# Side-chain changes in a nanobody against a Eubacteriales helix-turn-helix protein

The target was a helix-turn-helix domain-containing protein from Eubacteriales.

Target sequence: MSAHELVKRIRLSLGLSQMAFAQQMHVSFSTISRWENGHAQPNRLAIITLIDLCQKEQTCLELLPDLQVLSGNKSILS

Starting nanobody, numbered sequentially along the chain: QVQLQESGGGLVAAGGSLRLSCAASGNINDLLIIGWYRQAPGKERELVASISILGRTTYADSVKGRFTISRDNAKNTVYLAMASLKPEDTAVYYCAASDDIRALIYPGNPRYYDYWGQGTQVTVSS

Predicted complex (target, then binder):
């Protein structure tokens, strides 16, 4: 799954607007917009924060392997 | 290189309490997750509790409500407060840590932890 699809799917599953998501992620609104339109990728800290949000809200847990692959670590499923 | 050192183990009567400490030689803020594992004689090493860099905790079902993991960044130390101890809690307790995102996702898989302490014995008498 591409980075921009993954980020957008997580935000929508959390039920958050882009602005509310930016607040949760401790980044600017424009950063969220760039992530979701594919003009930037989330850094390692952002990926760690996405994992934590999914675990905290107990949603998107099936996407955690995709977040790990995006971070540059080996897939835990392989 | 990170070194982990456990302390606080010992012999305690059933129903008693102990607090284990895990002191790190490096900055614990450079680690994504720190956890306590235990290994009883004849059993596999199992996760007891973990705490992530963002403060999220995980507990084994067998210790929920009795054990509490916490971290003190100023002292570079992670604690395991154990209450209502039972003889089945008897084990060697290991502090473990990782900077691998796979350990954040699967804190119960010891293969994702690169740093291990020497272990401290906890013995709970009946």
């Amino acid at each position: 799954m591409s980075a921009h699809e993954l980020v957008k799917r997580i935000r929508l599953s959390l039920g958050l607007s882009q602005m509310a998501f930016a607040q949760q992620m401790h980044v600017s609104f424009s950063t969220i917009s760039r992530w979701e339109n594919g003009h930037a990728q989330p850094n390692r800290l952002a990926i760690i924060t996405l994992i934590d949000l999914c675990q905290k809200e107990q949603t998107c847990l099936e996407l955690l392997p995709d977040l790990q692959v995006l971070s540059g670590n080996k897939s835990i499923l392989s | 290189q990170v070194q982990l050192q456990e302390s606080g183990g010992g012999l305690v009567a059933a129903g008693g309490s102990l607090r284990l400490s895990c002191a790190a030689s490096g900055n614990i803020n450079d680690l994504l997750i720190i956890g306590w594992y235990r290994q009883a004689p004849g059993k596999e090493r199992e996760l007891v509790a973990s705490i992530s860099i963002l403060g999220r905790t995980t507990y084994a079902d067998s210790v929920k409500g009795r054990f509490t993991i916490s971290r003190d960044n100023a002292k570079n130390t992670v604690y395991l407060a154990m209450a209502s101890l039972k003889p089945e809690d008897t084990a060697v307790y290991y502090c473990a840590a990782s900077d691998d995102i796979r350990a954040l996702i699967y804190p119960g898989n010891p293969r994702y932890y690169d740093y291990w302490g020497q272990g401290t014995q906890v013995t709970v008498s009946s």

All structures and binding effects described here were computed, and would need to be confirmed by experiment.

## Design 1: p.Asp100Ser and p.Ile105Lys

Judged against the baseline, initially the starting nanobody, the p.Asp100Ser and p.Ile105Lys variant had a far looser predicted hold on the target. In the binder's CDR3, Asp100 had only grazed target Asn73, whereas Ile105 had rested against target Ile51, Leu64 and Gln68. The variant could not be placed reliably. A charge on that largely nonpolar patch was a plausible cause, although the changes were not separated. Both were discarded.

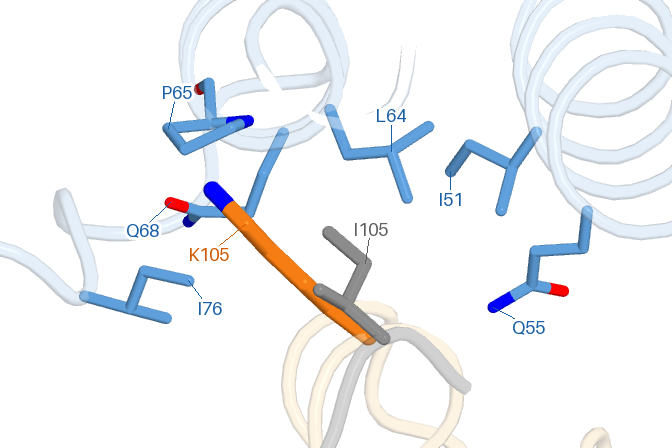
The p.Ile105Lys change overlaid on the baseline pose near target Ile51, Leu64 and Gln68, with the old side chain gray, the new one orange and target residues blue. Here and below, any dashes link polar atoms that lie close in one sampled model; the text goes by what most predictions agree on, which may be fewer bonds.

## Design 2: p.Arg56Lys and p.Tyr112Thr

With p.Arg56Lys and p.Tyr112Thr, the complex was predicted to form much less readily, and the baseline stood. Binder Arg56, in CDR2, had made a salt bridge and a backbone hydrogen bond with target Asp52 while lying against target Gln55 and Lys56. Binder Tyr112, in CDR3, had no persistent contact. No dependable binding arrangement emerged. Lysine kept the charge but may have lacked arginine's hydrogen-bonding geometry, or losing the tyrosine may have disturbed the loop.

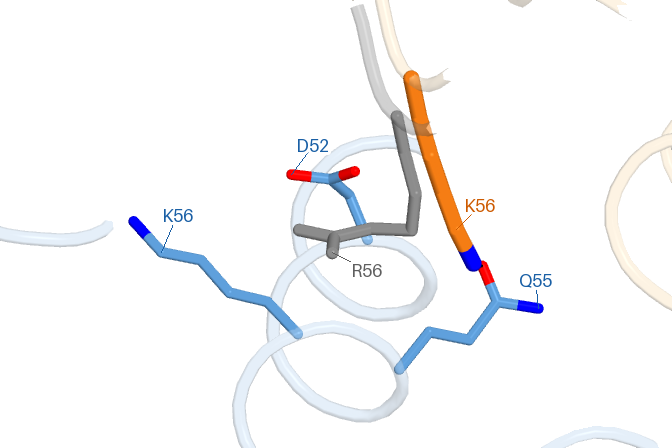
The binder's p.Arg56Lys change beside target Asp52, Gln55 and Lys56.

## Design 3: p.Ile101Thr

In the p.Ile101Thr variant, predicted recognition of the target was poorer. Binder Ile101, in CDR3, had leaned on target Arg44 and Gln68; threonine instead met target Ile51 and hydrogen-bonded to target Ser71. The new bond apparently did not repay the loss of a larger nonpolar side chain, and isoleucine was retained.

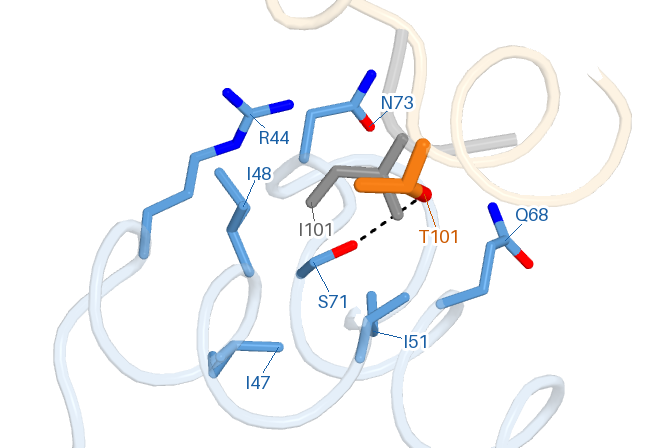
The p.Ile101Thr change among target Arg44, Ile51, Gln68 and Ser71.

## Design 4: p.Leu32Ile and p.Tyr112His

With p.Leu32Ile and p.Tyr112His, the modelled hold on the target was essentially unchanged. Isoleucine preserved the nonpolar contact between binder position 32, in CDR1, and target Ile48, while His112, like the tyrosine, had no lasting contact. Binder Leu54 additionally reached target Thr49. Neither change was adopted.

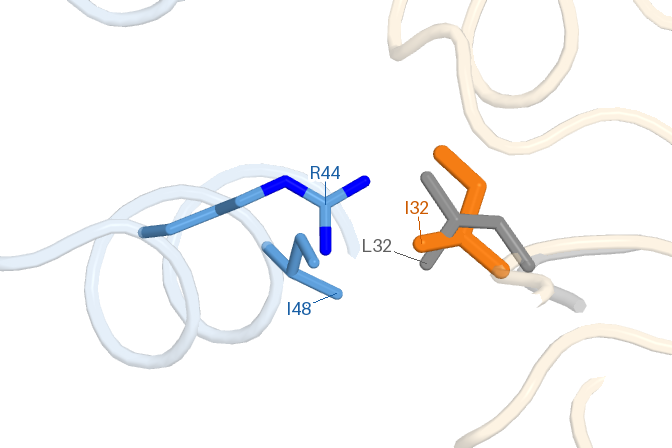
The p.Leu32Ile change near target Arg44 and Ile48.

## Design 5: p.Ser52Met

Judged against the baseline, the p.Ser52Met variant had a firmer predicted hold. Binder Ser52, in CDR2, had scarcely reached target Asp52, but methionine settled against it. Binder Leu54 also gained contact with target Thr49, and binder Arg56 a hydrogen bond to target Gln55. The long, flexible side chain probably filled space that serine had left empty. This design became the baseline.

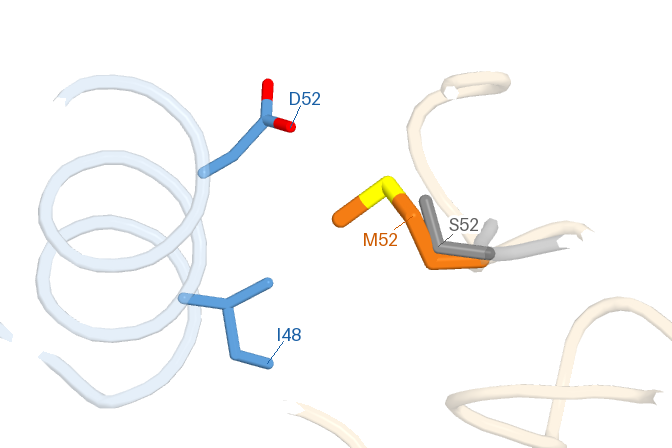
The binder's p.Ser52Met change near target Ile48 and Asp52.

## Design 6: p.Arg56Met and p.Ile101Val

Once the binder underwent p.Arg56Met and p.Ile101Val, the complex was expected to form far less readily. Methionine could reproduce neither Arg56's salt bridge to target Asp52 nor its hydrogen bond to target Gln55, and valine shortened the side chain facing target Arg44 and Gln68. Either loss could have explained why no credible complex was obtained. Both changes were dropped.

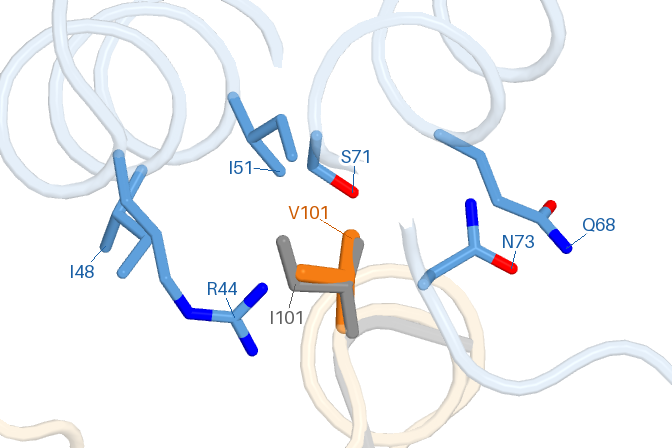
The p.Ile101Val change near target Arg44, Ile48, Ile51 and Gln68.

## Design 7: p.Arg56Thr, p.Thr58Asn and p.Ile105Val

In the variant carrying p.Arg56Thr, p.Thr58Asn and p.Ile105Val, computed recognition was better. Binder Thr56 replaced the salt bridge with a hydrogen bond to target Asp52, giving up the bond to target Gln55 but still lying against Gln55 and Lys56. Binder Asn58, in CDR2, brushed target Gln55 and Gln58, where threonine had made no regular contact.

Binder Val105 kept the contact with target Leu64, exchanged target Ile51 and Gln68 for Pro65, and hydrogen-bonded through its backbone to target Gln55, which binder Met52 now also touched. Smaller side chains may have let both loops sit closer, though this design could not apportion the credit. All three changes entered the baseline.

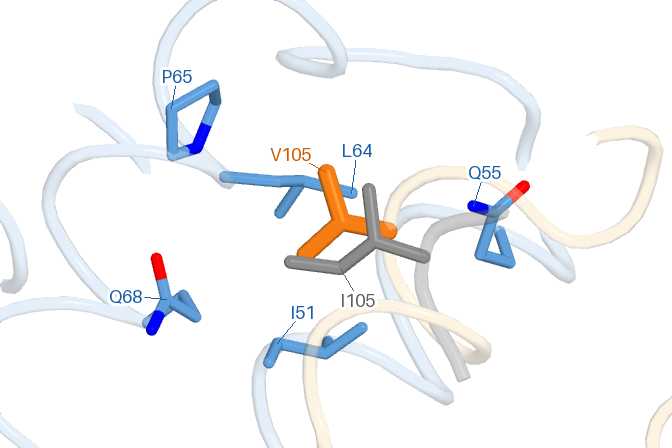
The p.Ile105Val change among target Ile51, Gln55, Leu64, Pro65 and Gln68.

## Design 8: p.Thr56Ile, p.Asp99Glu and p.Leu104Ile

With p.Thr56Ile, p.Asp99Glu and p.Leu104Ile, the predicted hold loosened sharply. Isoleucine removed the binder's position 56 hydroxyl, a natural partner for target Asp52. In CDR3, Asp99 had only skimmed target Arg44, while Leu104 had covered target Ile48 and bonded through its backbone to target Gln55. The variant's position on the target was too uncertain to read new contacts or single out a cause, and the baseline was kept.

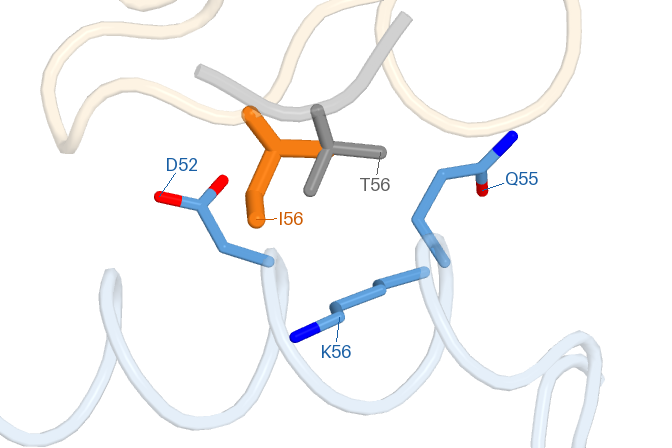
The binder's p.Thr56Ile change beside target Asp52, Gln55 and Lys56.

## Design 9: p.Ala103Gly

Judged against the baseline, the p.Ala103Gly variant's predicted hold was neither firmer nor looser. Neither residue at this CDR3 position engaged the target consistently, so the methyl group seemed dispensable. Alanine nevertheless remained.

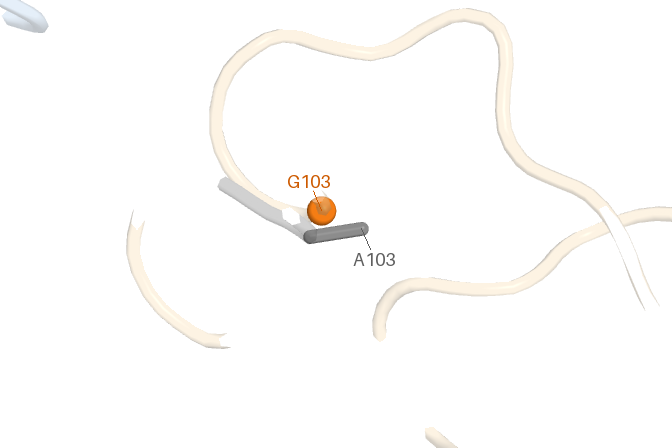
The p.Ala103Gly change, with no target residue close enough to be drawn.

## Design 10: p.Arg102Pro

After p.Arg102Pro, the complex was predicted to form about as readily. Proline in CDR3 rested against target Gln68 as arginine had, and binder Asp100 gained a salt bridge to target Arg44 without net benefit. A positive charge at position 102 thus appeared unnecessary. The baseline did not change.

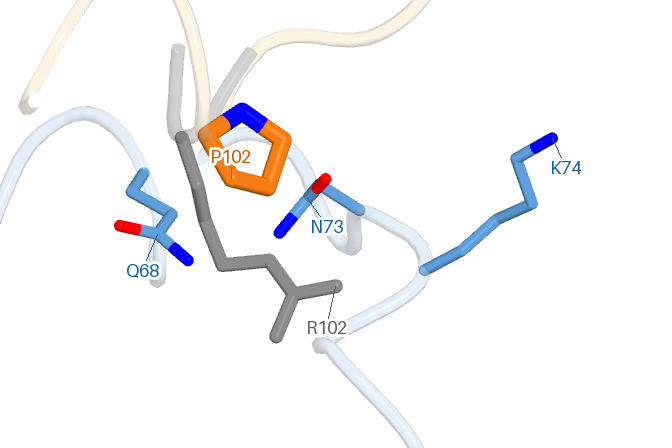
The p.Arg102Pro change near target Gln68, Asn73 and Lys74.

## Design 11: p.Arg102Ile and p.Asp114Gln

In the p.Arg102Ile and p.Asp114Gln variant, modelled recognition was better. Binder Ile102 preserved the contact with target Gln68, and position 114, also in CDR3, had no stable contact before or after. The contacts therefore did not explain the gain. Isoleucine may have offered a better nonpolar surface, or removing two charges may have altered the loop. Both changes were carried forward.

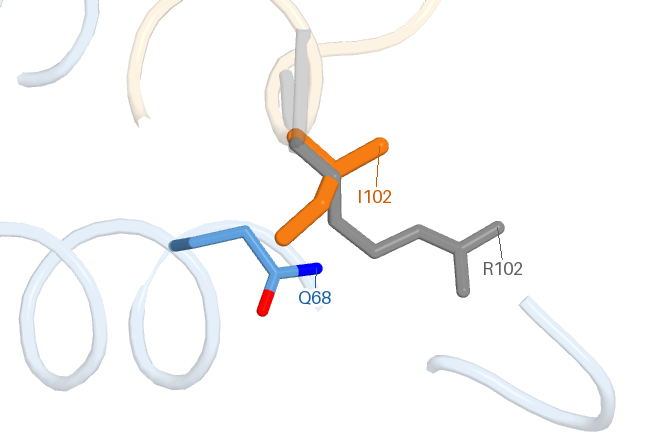
The p.Arg102Ile change beside target Gln68.

## Design 12: p.Thr56Ser and p.Leu104Gln

With p.Thr56Ser and p.Leu104Gln, the computed hold loosened greatly. Binder Ser56 still hydrogen-bonded to target Asp52 and touched target Lys56, but lost contact with target Gln55. Binder Gln104 kept its backbone bond to target Gln55 and met target Ile51, but traded leucine's nonpolar contact with target Ile48 for a hydrogen bond to that residue's backbone. Binder Leu54 also gained a backbone bond to target Asp52. The extra polar bonds seemingly could not replace the lost packing, and both changes were rejected.

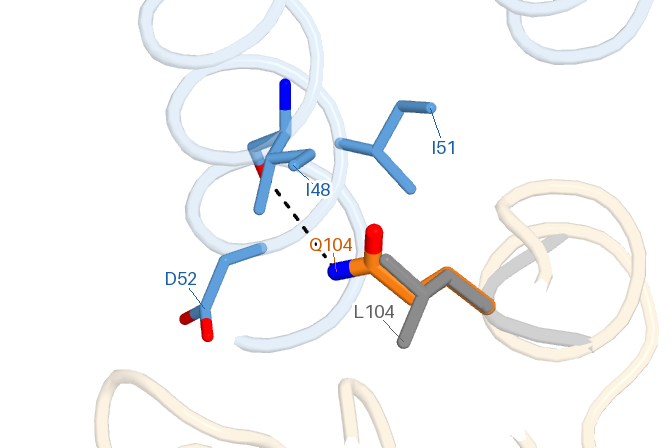
The p.Leu104Gln change near target Ile48, Ile51 and Asp52.

## Design 13: p.Thr56Arg

Judged against the baseline, the p.Thr56Arg variant had a looser predicted hold. Arginine replaced threonine's hydrogen bond to target Asp52 with a salt bridge and bonded to target Gln55, while binder Asp99 gained a backbone bond to target Arg44. However, target Gln55 lost its contacts with binder Met52 and Pro107 and its bond to the binder's Val105 backbone. The bulkier residue probably displaced these partners, which supported a role for threonine in the gain of design 7. Threonine stayed.

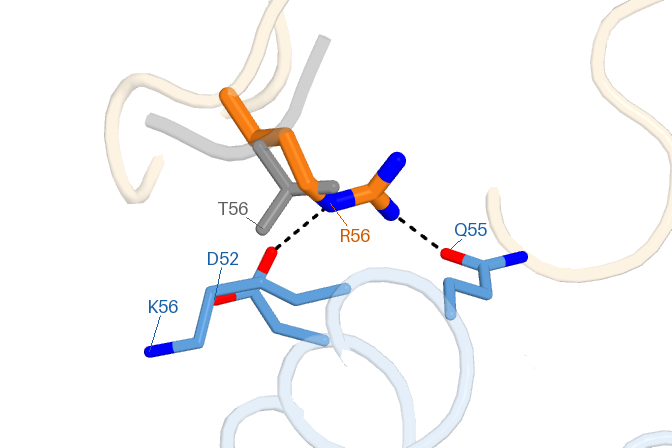
The binder's p.Thr56Arg change beside target Asp52, Gln55 and Lys56.

## Design 14: p.Met52Ser, p.Thr56Arg and p.Val105Ile

When the binder underwent p.Met52Ser, p.Thr56Arg and p.Val105Ile, the complex was expected to form less readily. Binder Ser52 lost methionine's contacts with target Ile51, Asp52 and Gln55, while binder Arg56 restored the salt bridge to target Asp52. Binder Ile105 returned to target Ile51, Leu64 and Gln68, giving up Pro65 and the backbone bond to Gln55. Binder Pro107 also left target Gln55, although binder Asp99 bonded to target Arg44. Thinner contact around target Gln55 again offered a likely explanation, and no reversion was kept.

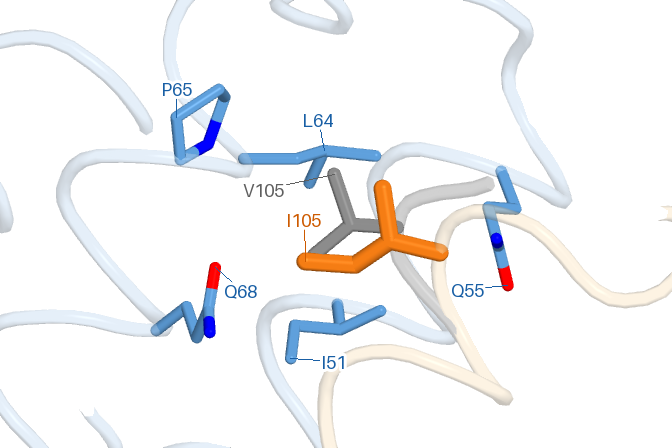
The p.Val105Ile change among target Ile51, Gln55, Leu64, Pro65 and Gln68.

## Design 15: p.Thr56Arg and p.Gln114Asp

In the p.Thr56Arg and p.Gln114Asp variant, predicted recognition was poorer. Binder Arg56 again bridged to target Asp52 and bonded to target Gln55, and the bond from binder Asp99 to target Arg44 returned. Binder Met52 and Val105 lost their links to target Gln55, and Val105 also left target Pro65. Binder position 114 still made no sustained contact. Since arginine alone had produced a similar decline, no clear effect could be assigned to aspartate. The baseline stood.

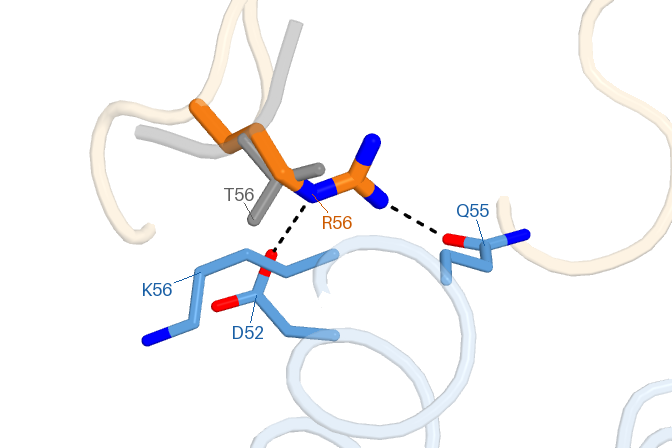
The binder's p.Thr56Arg change near target Asp52, Gln55 and Lys56.

## Design 16: p.Met52Thr and p.Thr56Arg

With p.Met52Thr and p.Thr56Arg, the modelled hold loosened markedly. Binder Thr52 only grazed target Asp52, where methionine had spanned target Ile51, Asp52 and Gln55. Binder Arg56 formed its salt bridge to target Asp52, and binder Asp99 and Ile101 gained contacts with target Arg44 and Ser71, respectively, but binder Pro107 left target Gln55. The decline exceeded that with arginine alone, suggesting that short, branched threonine was a poor substitute for methionine. Neither change was retained.

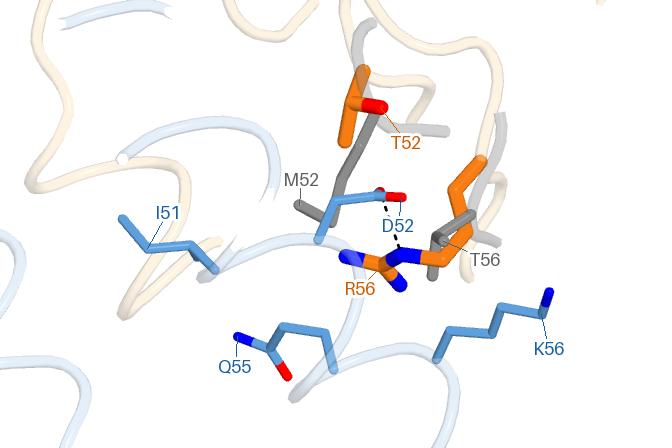
The binder's p.Thr56Arg and p.Met52Thr changes near target Ile51, Asp52, Gln55 and Lys56.

## Design 17: p.Ile53Leu

Judged against the baseline, the p.Ile53Leu variant's predicted hold was about the same. Binder Ile53, in CDR2, had made only glancing contact with target Ile48, and leucine made none consistently. That contact apparently contributed little, and isoleucine was left in place.

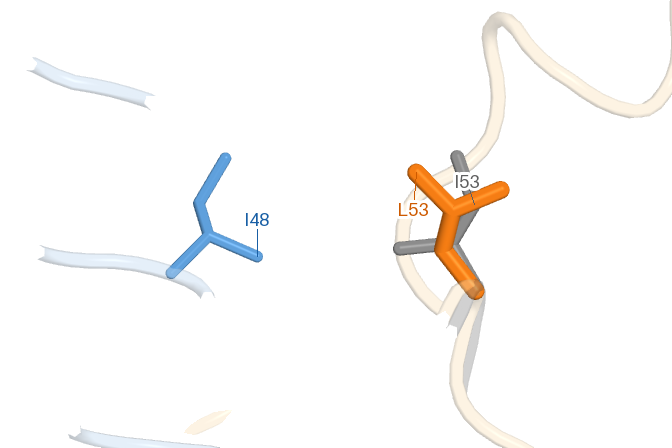
The p.Ile53Leu change near target Ile48.

## The resulting nanobody

Design 11 was the best overall, carrying p.Ser52Met, p.Arg56Thr, p.Thr58Asn, p.Arg102Ile, p.Ile105Val and p.Asp114Gln. It was predicted to bind far better than the starting nanobody, with a confidently modelled interface.

Final sequence: QVQLQESGGGLVAAGGSLRLSCAASGNINDLLIIGWYRQAPGKERELVASIMILGTTNYADSVKGRFTISRDNAKNTVYLAMASLKPEDTAVYYCAASDDIIALVYPGNPRYYQYWGQGTQVTVSS

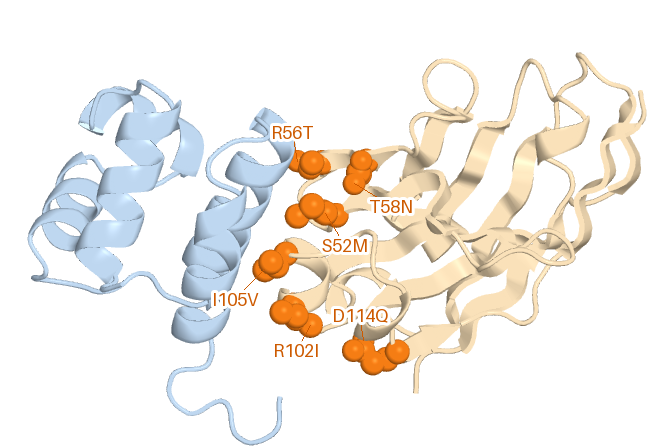
The whole final complex, with the target pale blue, the binder pale orange and side chains that differ from the start shown as orange spheres.

## What the predictions favored

The predictions favored largely nonpolar coverage of the target's helical surface. Binder Leu32, Leu54, Ile101 and Leu104 surrounded target Ile48, with Ile101 also reaching target Arg44 and Gln68. Binder Ile102 lay against target Gln68, and Val105 against target Leu64 and Pro65. Aliphatic side chains suited these positions, whereas binder positions 53 and 103 tolerated the small changes tried.

Around target Asp52 and Gln55, the preferred combination was a long, flexible methionine at binder position 52 and a compact hydrogen-bonding threonine at 56. This appeared to leave target Gln55 accessible to binder Met52, Pro107 and the backbones of Leu104 and Val105.

The predictions argued against threonine at binder position 101, short polar residues at 52, and arginine at 56 once the loops had this arrangement. Polar or charged residues at 104 and 105, and purely nonpolar ones at 56, also warranted caution, although they were tested only alongside other changes. An added hydrogen bond or salt bridge did not improve predicted binding when it came at the expense of close packing.